Engineer: We have a viral endonuclease as the target and a 91-residue minibinder as the starting design. Here is the target: MRKEEQKMWDRLKPQMQALGVKYDRVESPATAPDFPDLAYTWGRRHGFIEMKATEIDDKGRLDLRHFTPGQRRWLRNRSPGGATWLLIRVYGPEEMWLVLKGTFAFSVADRPTLLDIEPFTYLTHKGGVTAEWLRQWLLQA
And here is the starting binder: SAIEAYIKYMLDVAQDAYKILEKILKRAKKKKKKKAIRKAMKKVQSLINDIKDARDSGDMKDYKKVAAEFEDFVQSKMDKMFFKIMAISND

Computed backbone of the complex, before any changes:
């Protein structure tokens, strides 16, 4: 489902623009289905972001089954060459955003609880995304 | 140099893996789970030590050996290690 990822991008774009980040939103073609949703450059930093939107189910679990093994491998294998990130928007009573380094994204279960995923999380943000929060991780090498 | 940059990368990743294991250990309640985590931490610490030794020696043979060890860890062992540990019940 691309509608929820489009909503994620609609929230991110103004904040990235405010930071002066160069970016391309990428729709992965059939010939490169694992390529991440977003490529960016900020100064001398280059990076890639896979975006996933999910909600907490009635058992307290996130649904990351749409984060495929191929996408997980892509983020891990490219991490030596530049920043790779998994960005998760969690819908619920409070809006929440999780960012994970791509190196460890493969190790995350398909349906983790928030407690299961927390050790693998680089940063967490509650509420709407801000330029200040993006600054905390986009420039990490 | 490219070698120095990759050594730093390997060390950063291995140390991050160790920190993740520490966080999981802090929450573990069962002796079986704690034992599995500590065993994994010893293996990751050994990799960290090997990376540091290769950095300090400056020997290309040591670098190539530890880079292969690191690639094997990241590409085939690390996610199996975490899945096995997370599958062990606390209750």
């Amino acid at each position: 489902m691309r509608k929820e990822e489009q909503k994620m991008w609609d929230r991110l774009k103004p904040q990235m623009q405010a930071l002066g980040v160069k970016y391309d939103r990428v729709e992965s073609p059939a010939t490169a289905p694992d390529f991440p949703d977003l490529a960016y450059t900020w100064g001398r930093r280059h990076g890639f972001i896979e975006m996933k939107a999910t909600e907490i189910d009635d058992k307290g679990r996130l649904d990351l089954r749409h984060f495929t093994p191929g996408q997980r491998r892509w983020l891990r294998n490219r991490s030596p060459g530049g920043a790779t990130w998994l960005l998760i928007r969690v819908y619920g009573p409070e809006e929440m955003w999780l960012v994970l380094k791509g190196t460890f994204a493969f190790s995350v279960a398909d349906r983790p609880t928030l407690l299961d995923i927390e050790p693998f999380t680089y940063l967490t943000h509650k509420g709407g995304v801000t330029a200040e929060w993006l600054r905390q991780w986009l420039l990490q090498a | 140099s490219a070698i120095e940059a990759y050594i730093k990368y390997m060390l950063d990743v291995a140390q991050d893996a160790y920190k993740i294991l520490e966080k999981i250990l802090k929450r573990a309640k069962k002796k079986k789970k704690k034992k599995a985590i500590r065993k994994a931490m010893k293996k990751v610490q050994s990799l960290i030590n090997d990376i540091k030794d290769a950095r300090d020696s400056g020997d290309m043979k040591d670098y190539k050996k530890v880079a292969a060890e690191f690639e094997d860890f990241v590409q085939s062992k690390m996610d199996k290690m975490f899945f096995k540990i997370m599958a062990i019940s606390n209750d």
Where do they meet?

Analyst: Binder helices 1 and 3 lie against the target. Helix 1 runs past target Ser79 and Pro80, then Lys101, Thr103 and Phe104, then Leu115, Glu118, Pro119 and Phe120. Helix 3 covers target Arg76 and Asn77, Phe104, Ser107 to Ala109, Asp116 and Phe120. So the site is a greasy, partly aromatic surface edged with charge. Structures and outcomes alike are computed, not measured, and any of them may be mistaken.

Engineer: The first round combines Y6F, D16T and F83V. Binder Tyr6 rests on target Pro80, Asp16 has a salt bridge to target Lys101 and touches Phe104, and Phe83 covers target Val108 and Ala109. Do these swaps disrupt the binder's association with the target?

Analyst: Yes, association is predicted to be disrupted, and the incumbent, our starting design, stays. Phe6 only grazes Pro80, Thr16 keeps Phe104 but not Lys101, and Val83 has no lasting target contact. Binder Asp12 picks up a salt bridge to Lys101. The lost contact area may be to blame, but the round can't say which swap matters.

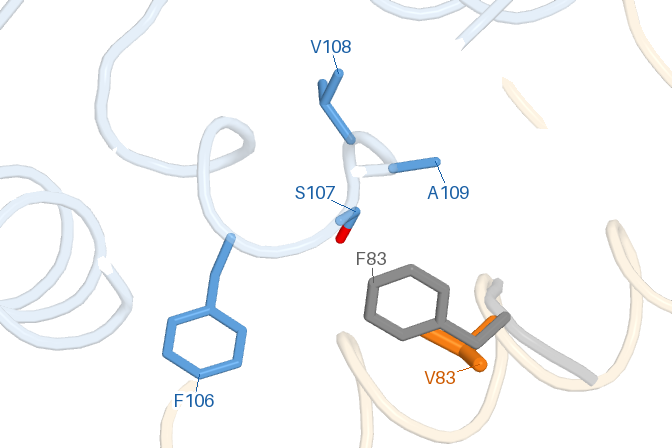
F83V on the binder, with target Phe106, Ser107, Val108 and Ala109; old side chain gray, new one orange, target residues blue. These views use one predicted model apiece and draw its polar contacts as dashes; the discussion ignores those that don't recur across predictions.

Engineer: Next, Y9W, K23V and R27L. Tyr9 hydrogen-bonds to target Ser79 and lies on Ser79 and Pro80. Lys23 touches target Pro119. Arg27 touches target Leu115 and Pro119, hydrogen-bonds to the Leu115 backbone and pairs with Glu118. Does the set favour binding or disfavour it?

Analyst: It strongly disfavours it, by prediction, so the incumbent stands. All three new side chains keep their neighbours, but the hydrogen bonds from positions 9 and 27 and the salt bridge to Glu118 are gone. Losing those polar links probably contributes, in shares we can't separate.

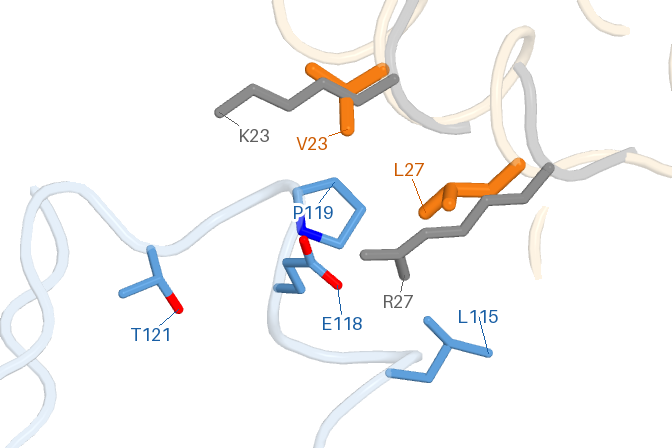
R27L and K23V on the binder, with target Leu115, Glu118, Pro119 and Thr121.

Engineer: Now I3T, D12E and R27Q. Ile3 and Asp12 have no lasting target contact, and Arg27 is as before. Could you give me your verdict: a help, a hindrance, or neither?

Analyst: Neither, really; the prediction is about level with the incumbent, which stays. Gln27 keeps the contacts with Leu115 and Pro119 and the bond to the Leu115 backbone, and a hydrogen bond to Glu118 replaces the salt bridge. Glu12 gains a salt bridge to target Lys101, while Thr3 touches nothing lasting. Polar Gln can apparently stand in for Arg here.

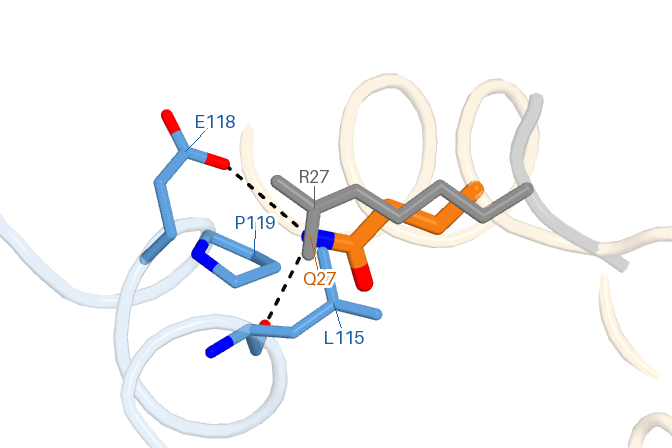
R27Q on the binder, with target Leu115, Glu118 and Pro119.

Engineer: Helix 3 takes Q75W, M78H and F82R. Gln75 hydrogen-bonds to target Arg76 and Asn77, Met78 lies on target Thr103 and Phe104, and Phe82 on target Ser107 and Phe120. If we swap these in, does the binder hold on any differently?

Analyst: Yes, it is predicted to lose hold badly, and the incumbent remains. The model doesn't place this variant reliably, so there are no new contacts to read. One guess is that charged Arg82 suits the greasy surface near Phe120 poorly.

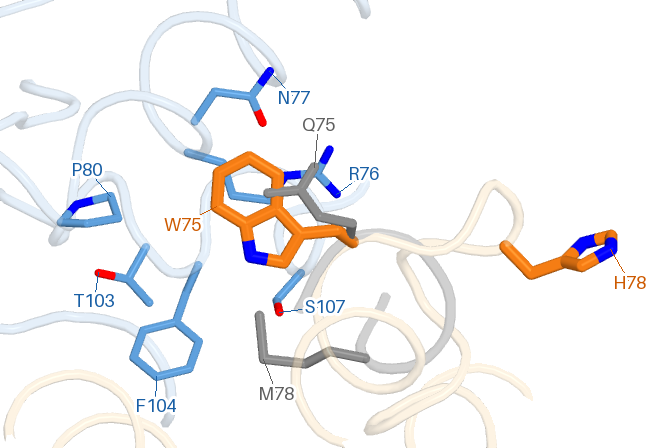
Q75W and M78H on the binder, with target Arg76, Asn77, Pro80, Thr103, Phe104 and Ser107.

Engineer: R27Q returns, with F83R and I85A. Arg27 and Phe83 have the target contacts already described; Ile85 has none that lasts. What's the effect on binding?

Analyst: Positive, by a plain predicted margin, so this becomes the incumbent. Gln27 keeps Leu115, including its backbone bond, and Pro119, but not Glu118. Arg83 sits near target Arg72, a like charge that should not help, and Ala85 touches nothing lasting. Elsewhere, Val13 reaches target Phe104, Met86 reaches Phe120 and Asn90 hydrogen-bonds to Asp116, while Tyr6, Ala17 and Met78 each lose a contact. Those gains on helix 3 may explain the result, but no single swap earns the credit.

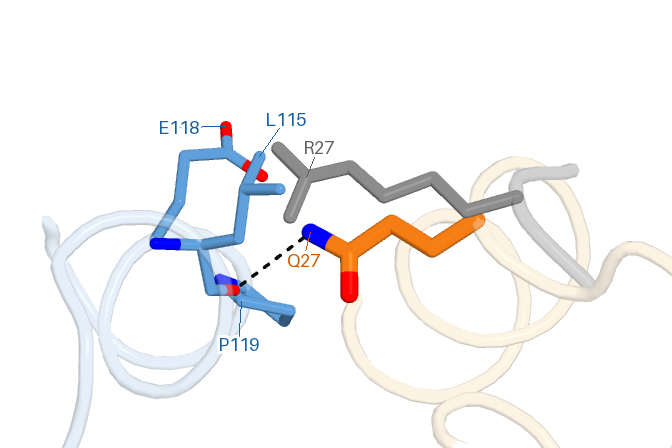
R27Q on the binder, in the round with F83R and I85A, with target Leu115, Glu118 and Pro119.

Engineer: On that new incumbent, D12E, A14S and Q27L. Asp12 and Ala14 have no lasting target contact; Gln27 touches target Leu115 and Pro119 and bonds to the Leu115 backbone. Do they disrupt association?

Analyst: No, association is predicted to be essentially unaffected, and the incumbent stays. Leu27 keeps both neighbours without the hydrogen bond, and positions 12 and 14 still touch nothing. Greasy contact may be making up for the lost bond.

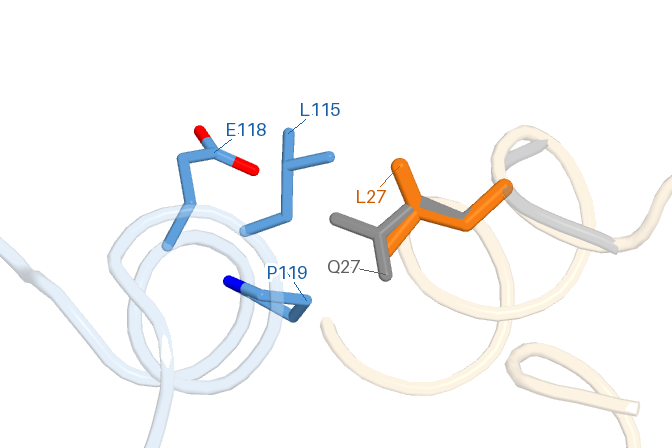
Q27L on the binder, with target Leu115, Glu118 and Pro119.

Engineer: Y6W, Y9F and D79L. Tyr6 now only brushes target Pro80, Tyr9 keeps its Ser79 bond and its place on Ser79 and Pro80, and Asp79 touches target Phe106 and hydrogen-bonds to Ser107. Favoured or disfavoured?

Analyst: Disfavoured, the prediction says, so the incumbent holds. Trp6 sits more fully on Pro80, Phe9 keeps its neighbours and Leu79 touches Phe106 and Ser107. Ala17 also gains Phe104, and Arg83 moves clear of Arg72. What disappears is the pair of hydrogen bonds, to Ser79 and Ser107, which may outweigh the added contact.

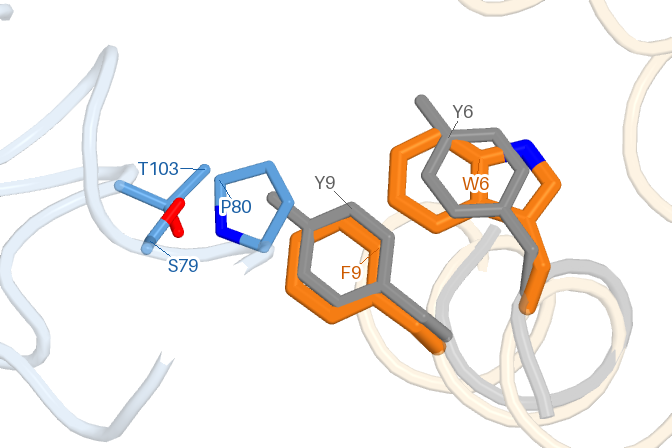
Y9F and Y6W on the binder, with target Ser79, Pro80 and Thr103.

Engineer: Y9W again, now with Q27L and M78V. Tyr9 and Gln27 have the contacts just described, and Met78 lies on target Phe104. Help, hindrance, or neither?

Analyst: A serious hindrance, as predicted; the incumbent stays. Yet Trp9 still touches Ser79 and Pro80 and bonds to the Ser79 backbone, Leu27 keeps Leu115 and Pro119, and Val78 keeps Phe104. Ala17 gains Phe104 and Lys23 bonds to the Thr121 backbone, while Gln75 loses Arg76. These contacts don't account for so large a drop; the bulk of Trp may simply fit poorly.

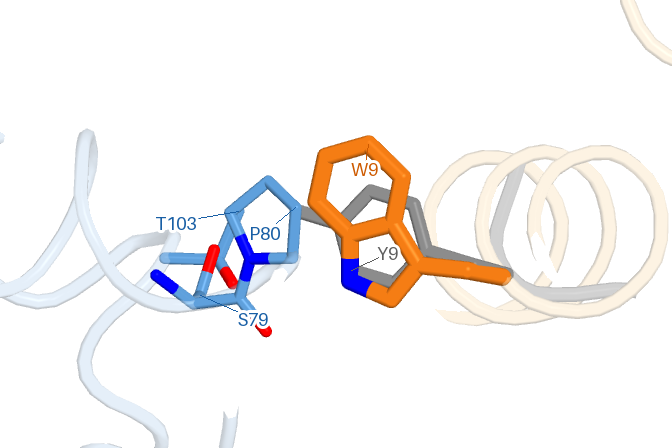
Y9W on the binder, with target Ser79, Pro80 and Thr103.

Engineer: Q27L once more, with K34T and N49D. Gln27 is unchanged, and Lys34 and Asn49, both on helix 2, have no lasting target contact. Does the binder hold on any differently?

Analyst: Yes, it is predicted to hold on better, and this variant becomes the incumbent. Leu27 now touches Pro119 alone, and positions 34 and 49 still touch nothing. The contacts don't explain the gain. Q27L made little difference in other company, so the helix 2 swaps may matter indirectly, but nothing isolates them.

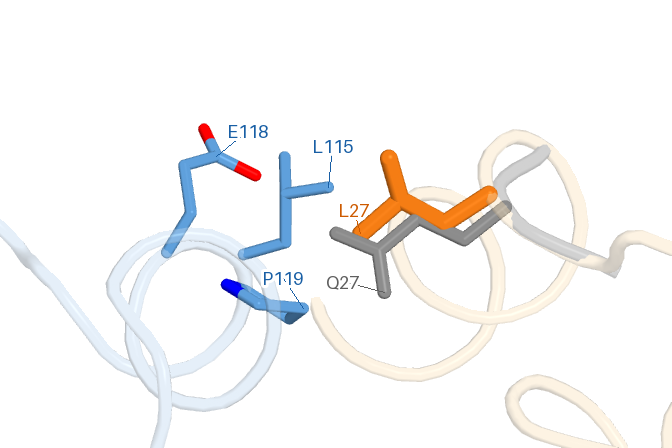
Q27L on the binder, in the round with K34T and N49D, with target Leu115, Glu118 and Pro119.

Engineer: From there, K23R, L27M and R83F. Lys23 and Leu27 both touch target Pro119, and Arg83 sits near target Arg72. The effect?

Analyst: Negative, by prediction, and the incumbent stays. On paper the interface looks richer: Arg23 adds a bond to the Pro119 backbone, Met27 touches Leu115 and Pro119, and Phe83 lies on Ser107, away from Arg72. Val13 gains Thr103, and Val74 and Asp79 gain polar links to Arg76, though Gln75 loses its own. The contacts leave this result unexplained.

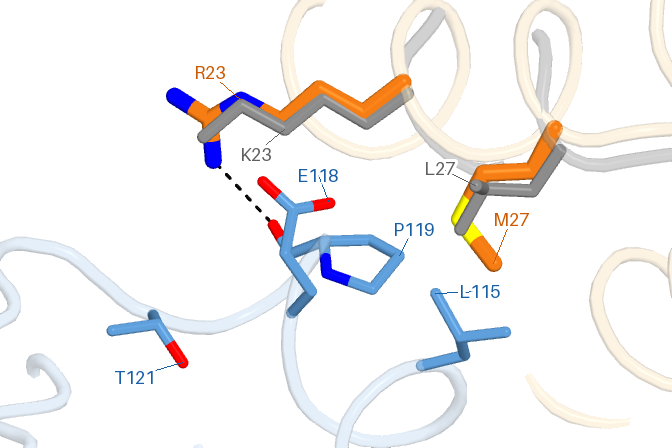
K23R and L27M on the binder, with target Leu115, Glu118, Pro119 and Thr121.

Engineer: I20L, Q75S and M86V. Ile20 touches target Phe104, Pro119 and Phe120, Gln75 hydrogen-bonds to target Arg76, and Met86 lies on target Asp116 and Phe120. Is association disrupted?

Analyst: Yes, severely, in the model's estimate, so the incumbent remains. Leu20 and Val86 keep all their neighbours, and Val13 gains Thr103. Ser75 merely skims Arg76, probably because it is too short to replace Gln. That may be part of the loss, but the other two swaps can't be cleared.

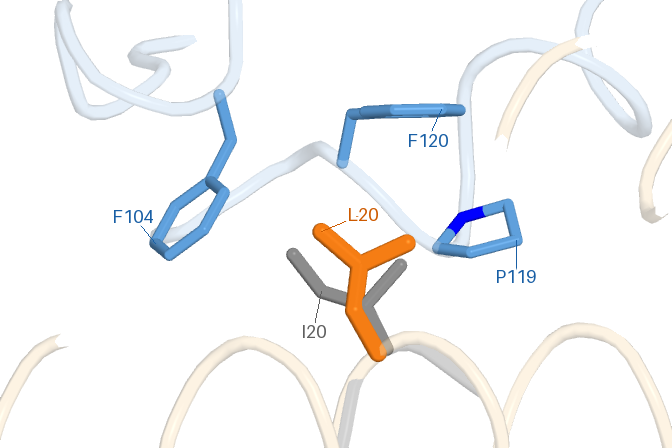
I20L on the binder, with target Phe104, Pro119 and Phe120.

Engineer: K23Q, I24Y and M86G. Lys23 and Ile24 touch target Pro119, and Met86 lies on target Asp116 and Phe120. Does this favour binding or disfavour it?

Analyst: It is predicted to disfavour it heavily; the incumbent stays. Gln23 keeps Pro119, Tyr24 adds Phe120 and Val13 gains Thr103. Gly86 has no side chain to reach the target, so its contacts vanish. That is the clearest loss, though not proven to be the cause.

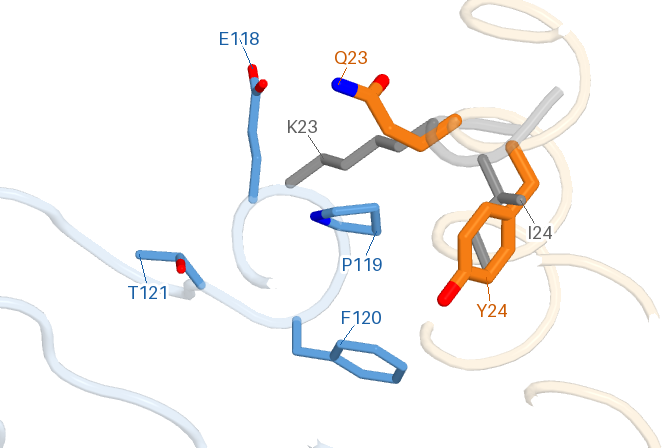
I24Y and K23Q on the binder, with target Glu118, Pro119, Phe120 and Thr121.

Engineer: Y9S, K23E and F82M. Tyr9 bonds to target Ser79 and covers Ser79 and Pro80, Lys23 touches target Pro119, and Phe82 touches target Phe104, Ser107 and Phe120. Your verdict?

Analyst: A hindrance, and a large one by prediction; the incumbent stands. Ser9 keeps only a bond to the Pro80 backbone, while Glu23 and Met82 keep their neighbours. Ala17, Met78 and Arg83 gain contacts, while Val13 loses Phe104 and Gln75 loses Arg76. Small Ser can't cover what the Tyr ring covered, which is a likely contributor.

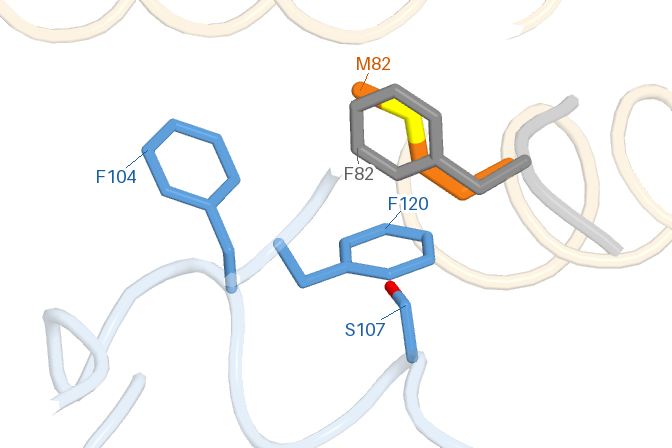
F82M on the binder, with target Phe104, Ser107 and Phe120.

Engineer: D79F, F82H and R83K. Asp79 touches target Phe106 and bonds to Ser107, Phe82 is as just described, and Arg83 sits near target Arg72. Any change in hold?

Analyst: Yes, some hold is lost, according to the prediction, and the incumbent stays. Phe79 keeps Phe106 but not the Ser107 bond. His82 keeps its three neighbours and bonds to Ser107 itself, and Lys83 just skims Phe106 and Ser107. Val13 and Met78 gain Thr103, and Gln75 adds a backbone bond to Arg76. His is more polar than Phe, which may suit this greasy patch less.

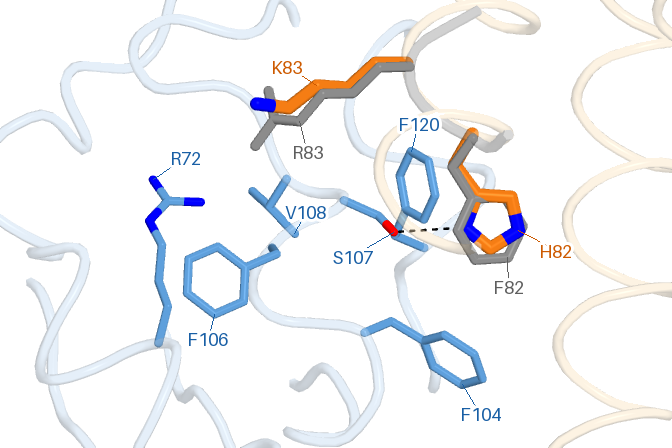
F82H and R83K on the binder, with target Arg72, Phe104, Phe106, Ser107, Val108 and Phe120.

Engineer: V13F, F82N and M86D. Val13 touches target Phe104, and Phe82 and Met86 are as before. In a word?

Analyst: Negative, and strongly so, by prediction; the incumbent stays. The variant's placement is too uncertain to read contacts from. Asp86 would bring an acid towards target Asp116, and like charges repel, so that is one possible cause among three swaps.

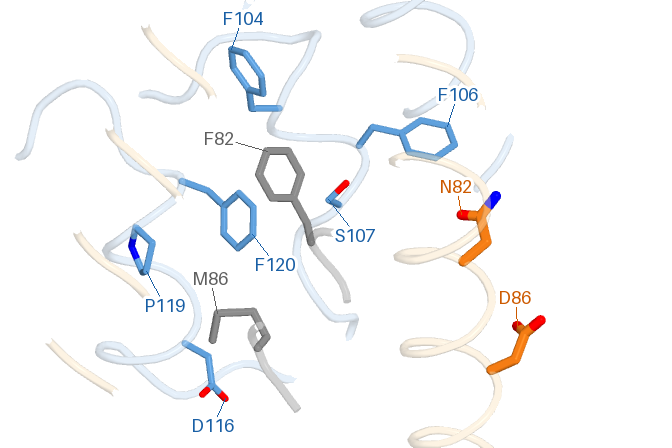
F82N and M86D on the binder, the variant laid onto the earlier design's pose, with target Phe104, Phe106, Ser107, Asp116, Pro119 and Phe120.

Engineer: K23R, M78I and F82Y. Lys23 touches target Pro119, Met78 target Phe104, and Phe82 target Phe104, Ser107 and Phe120. Do they disrupt association?

Analyst: Yes, markedly, the prediction says, and the incumbent is kept. Every new side chain holds its old neighbours, and Arg23 adds bonds to the Pro119 and Thr121 backbones. Val13 gains Thr103 and Asp79 pairs with Arg76, while Gln75 loses Arg76 and Arg83 moves off Arg72. The contacts don't explain the drop; the added hydroxyl of Tyr82 in a greasy spot is only a guess.

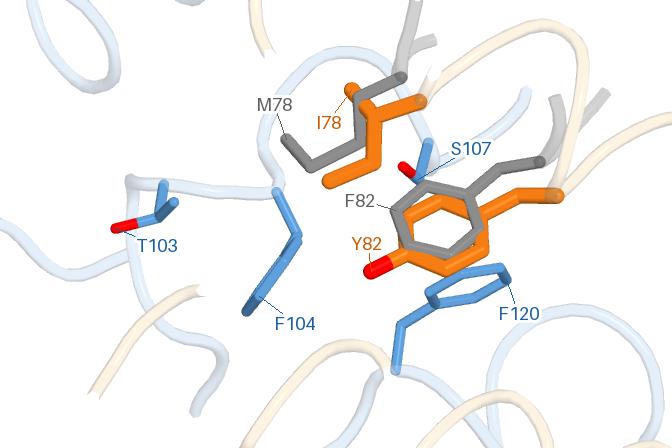
F82Y and M78I on the binder, with target Thr103, Phe104, Ser107 and Phe120.

Engineer: So which design is best overall?

Analyst: The one carrying R27L, K34T, N49D, F83R and I85A, predicted to be far better than the start. Its sequence: SAIEAYIKYMLDVAQDAYKILEKILKLAKKKKKTKAIRKAMKKVQSLIDDIKDARDSGDMKDYKKVAAEFEDFVQSKMDKMFRKAMAISND

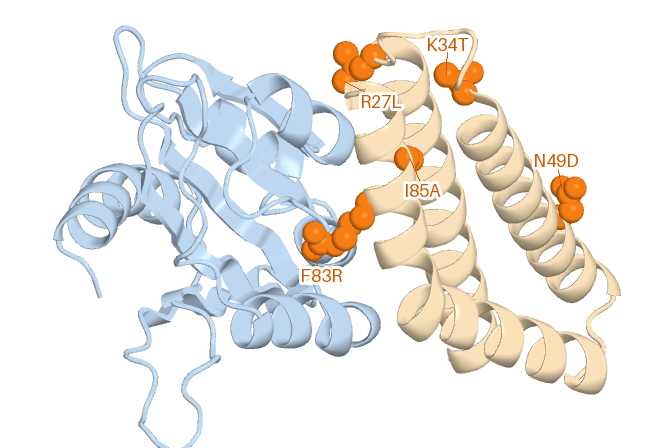
The whole final complex, target pale blue and binder pale orange, with the side chains that differ from the start as orange spheres.

Engineer: What does this target want from a binder?

Analyst: The predictions favor a greasy core with a few well-placed polar groups. Against target Phe104, Pro119 and Phe120, they favor keeping Ile20, Ile24, Met78, Phe82 and Met86; every replacement tried there came in a losing round, even those that kept their contacts. Tyr9 looks valuable for combining a ring over Pro80 with a bond to Ser79, since Trp, Phe and Ser all came in losing rounds. Asp16 opposite Lys101, Gln75 beside Arg76 and Asp79 beside Ser107 look worth keeping too, on thinner evidence.

Position 27 is forgiving: Gln and Leu both appear in level and improved rounds. Lys23 is best left alone, although its contacts don't say why. Arg83 belongs to the best design despite facing Arg72, which also lacks an explanation. What to avoid is charge or lost bulk in the greasy patch, an acid near Asp116, and trusting a longer contact list by itself. Because swaps always came in threes, these are leanings rather than rules.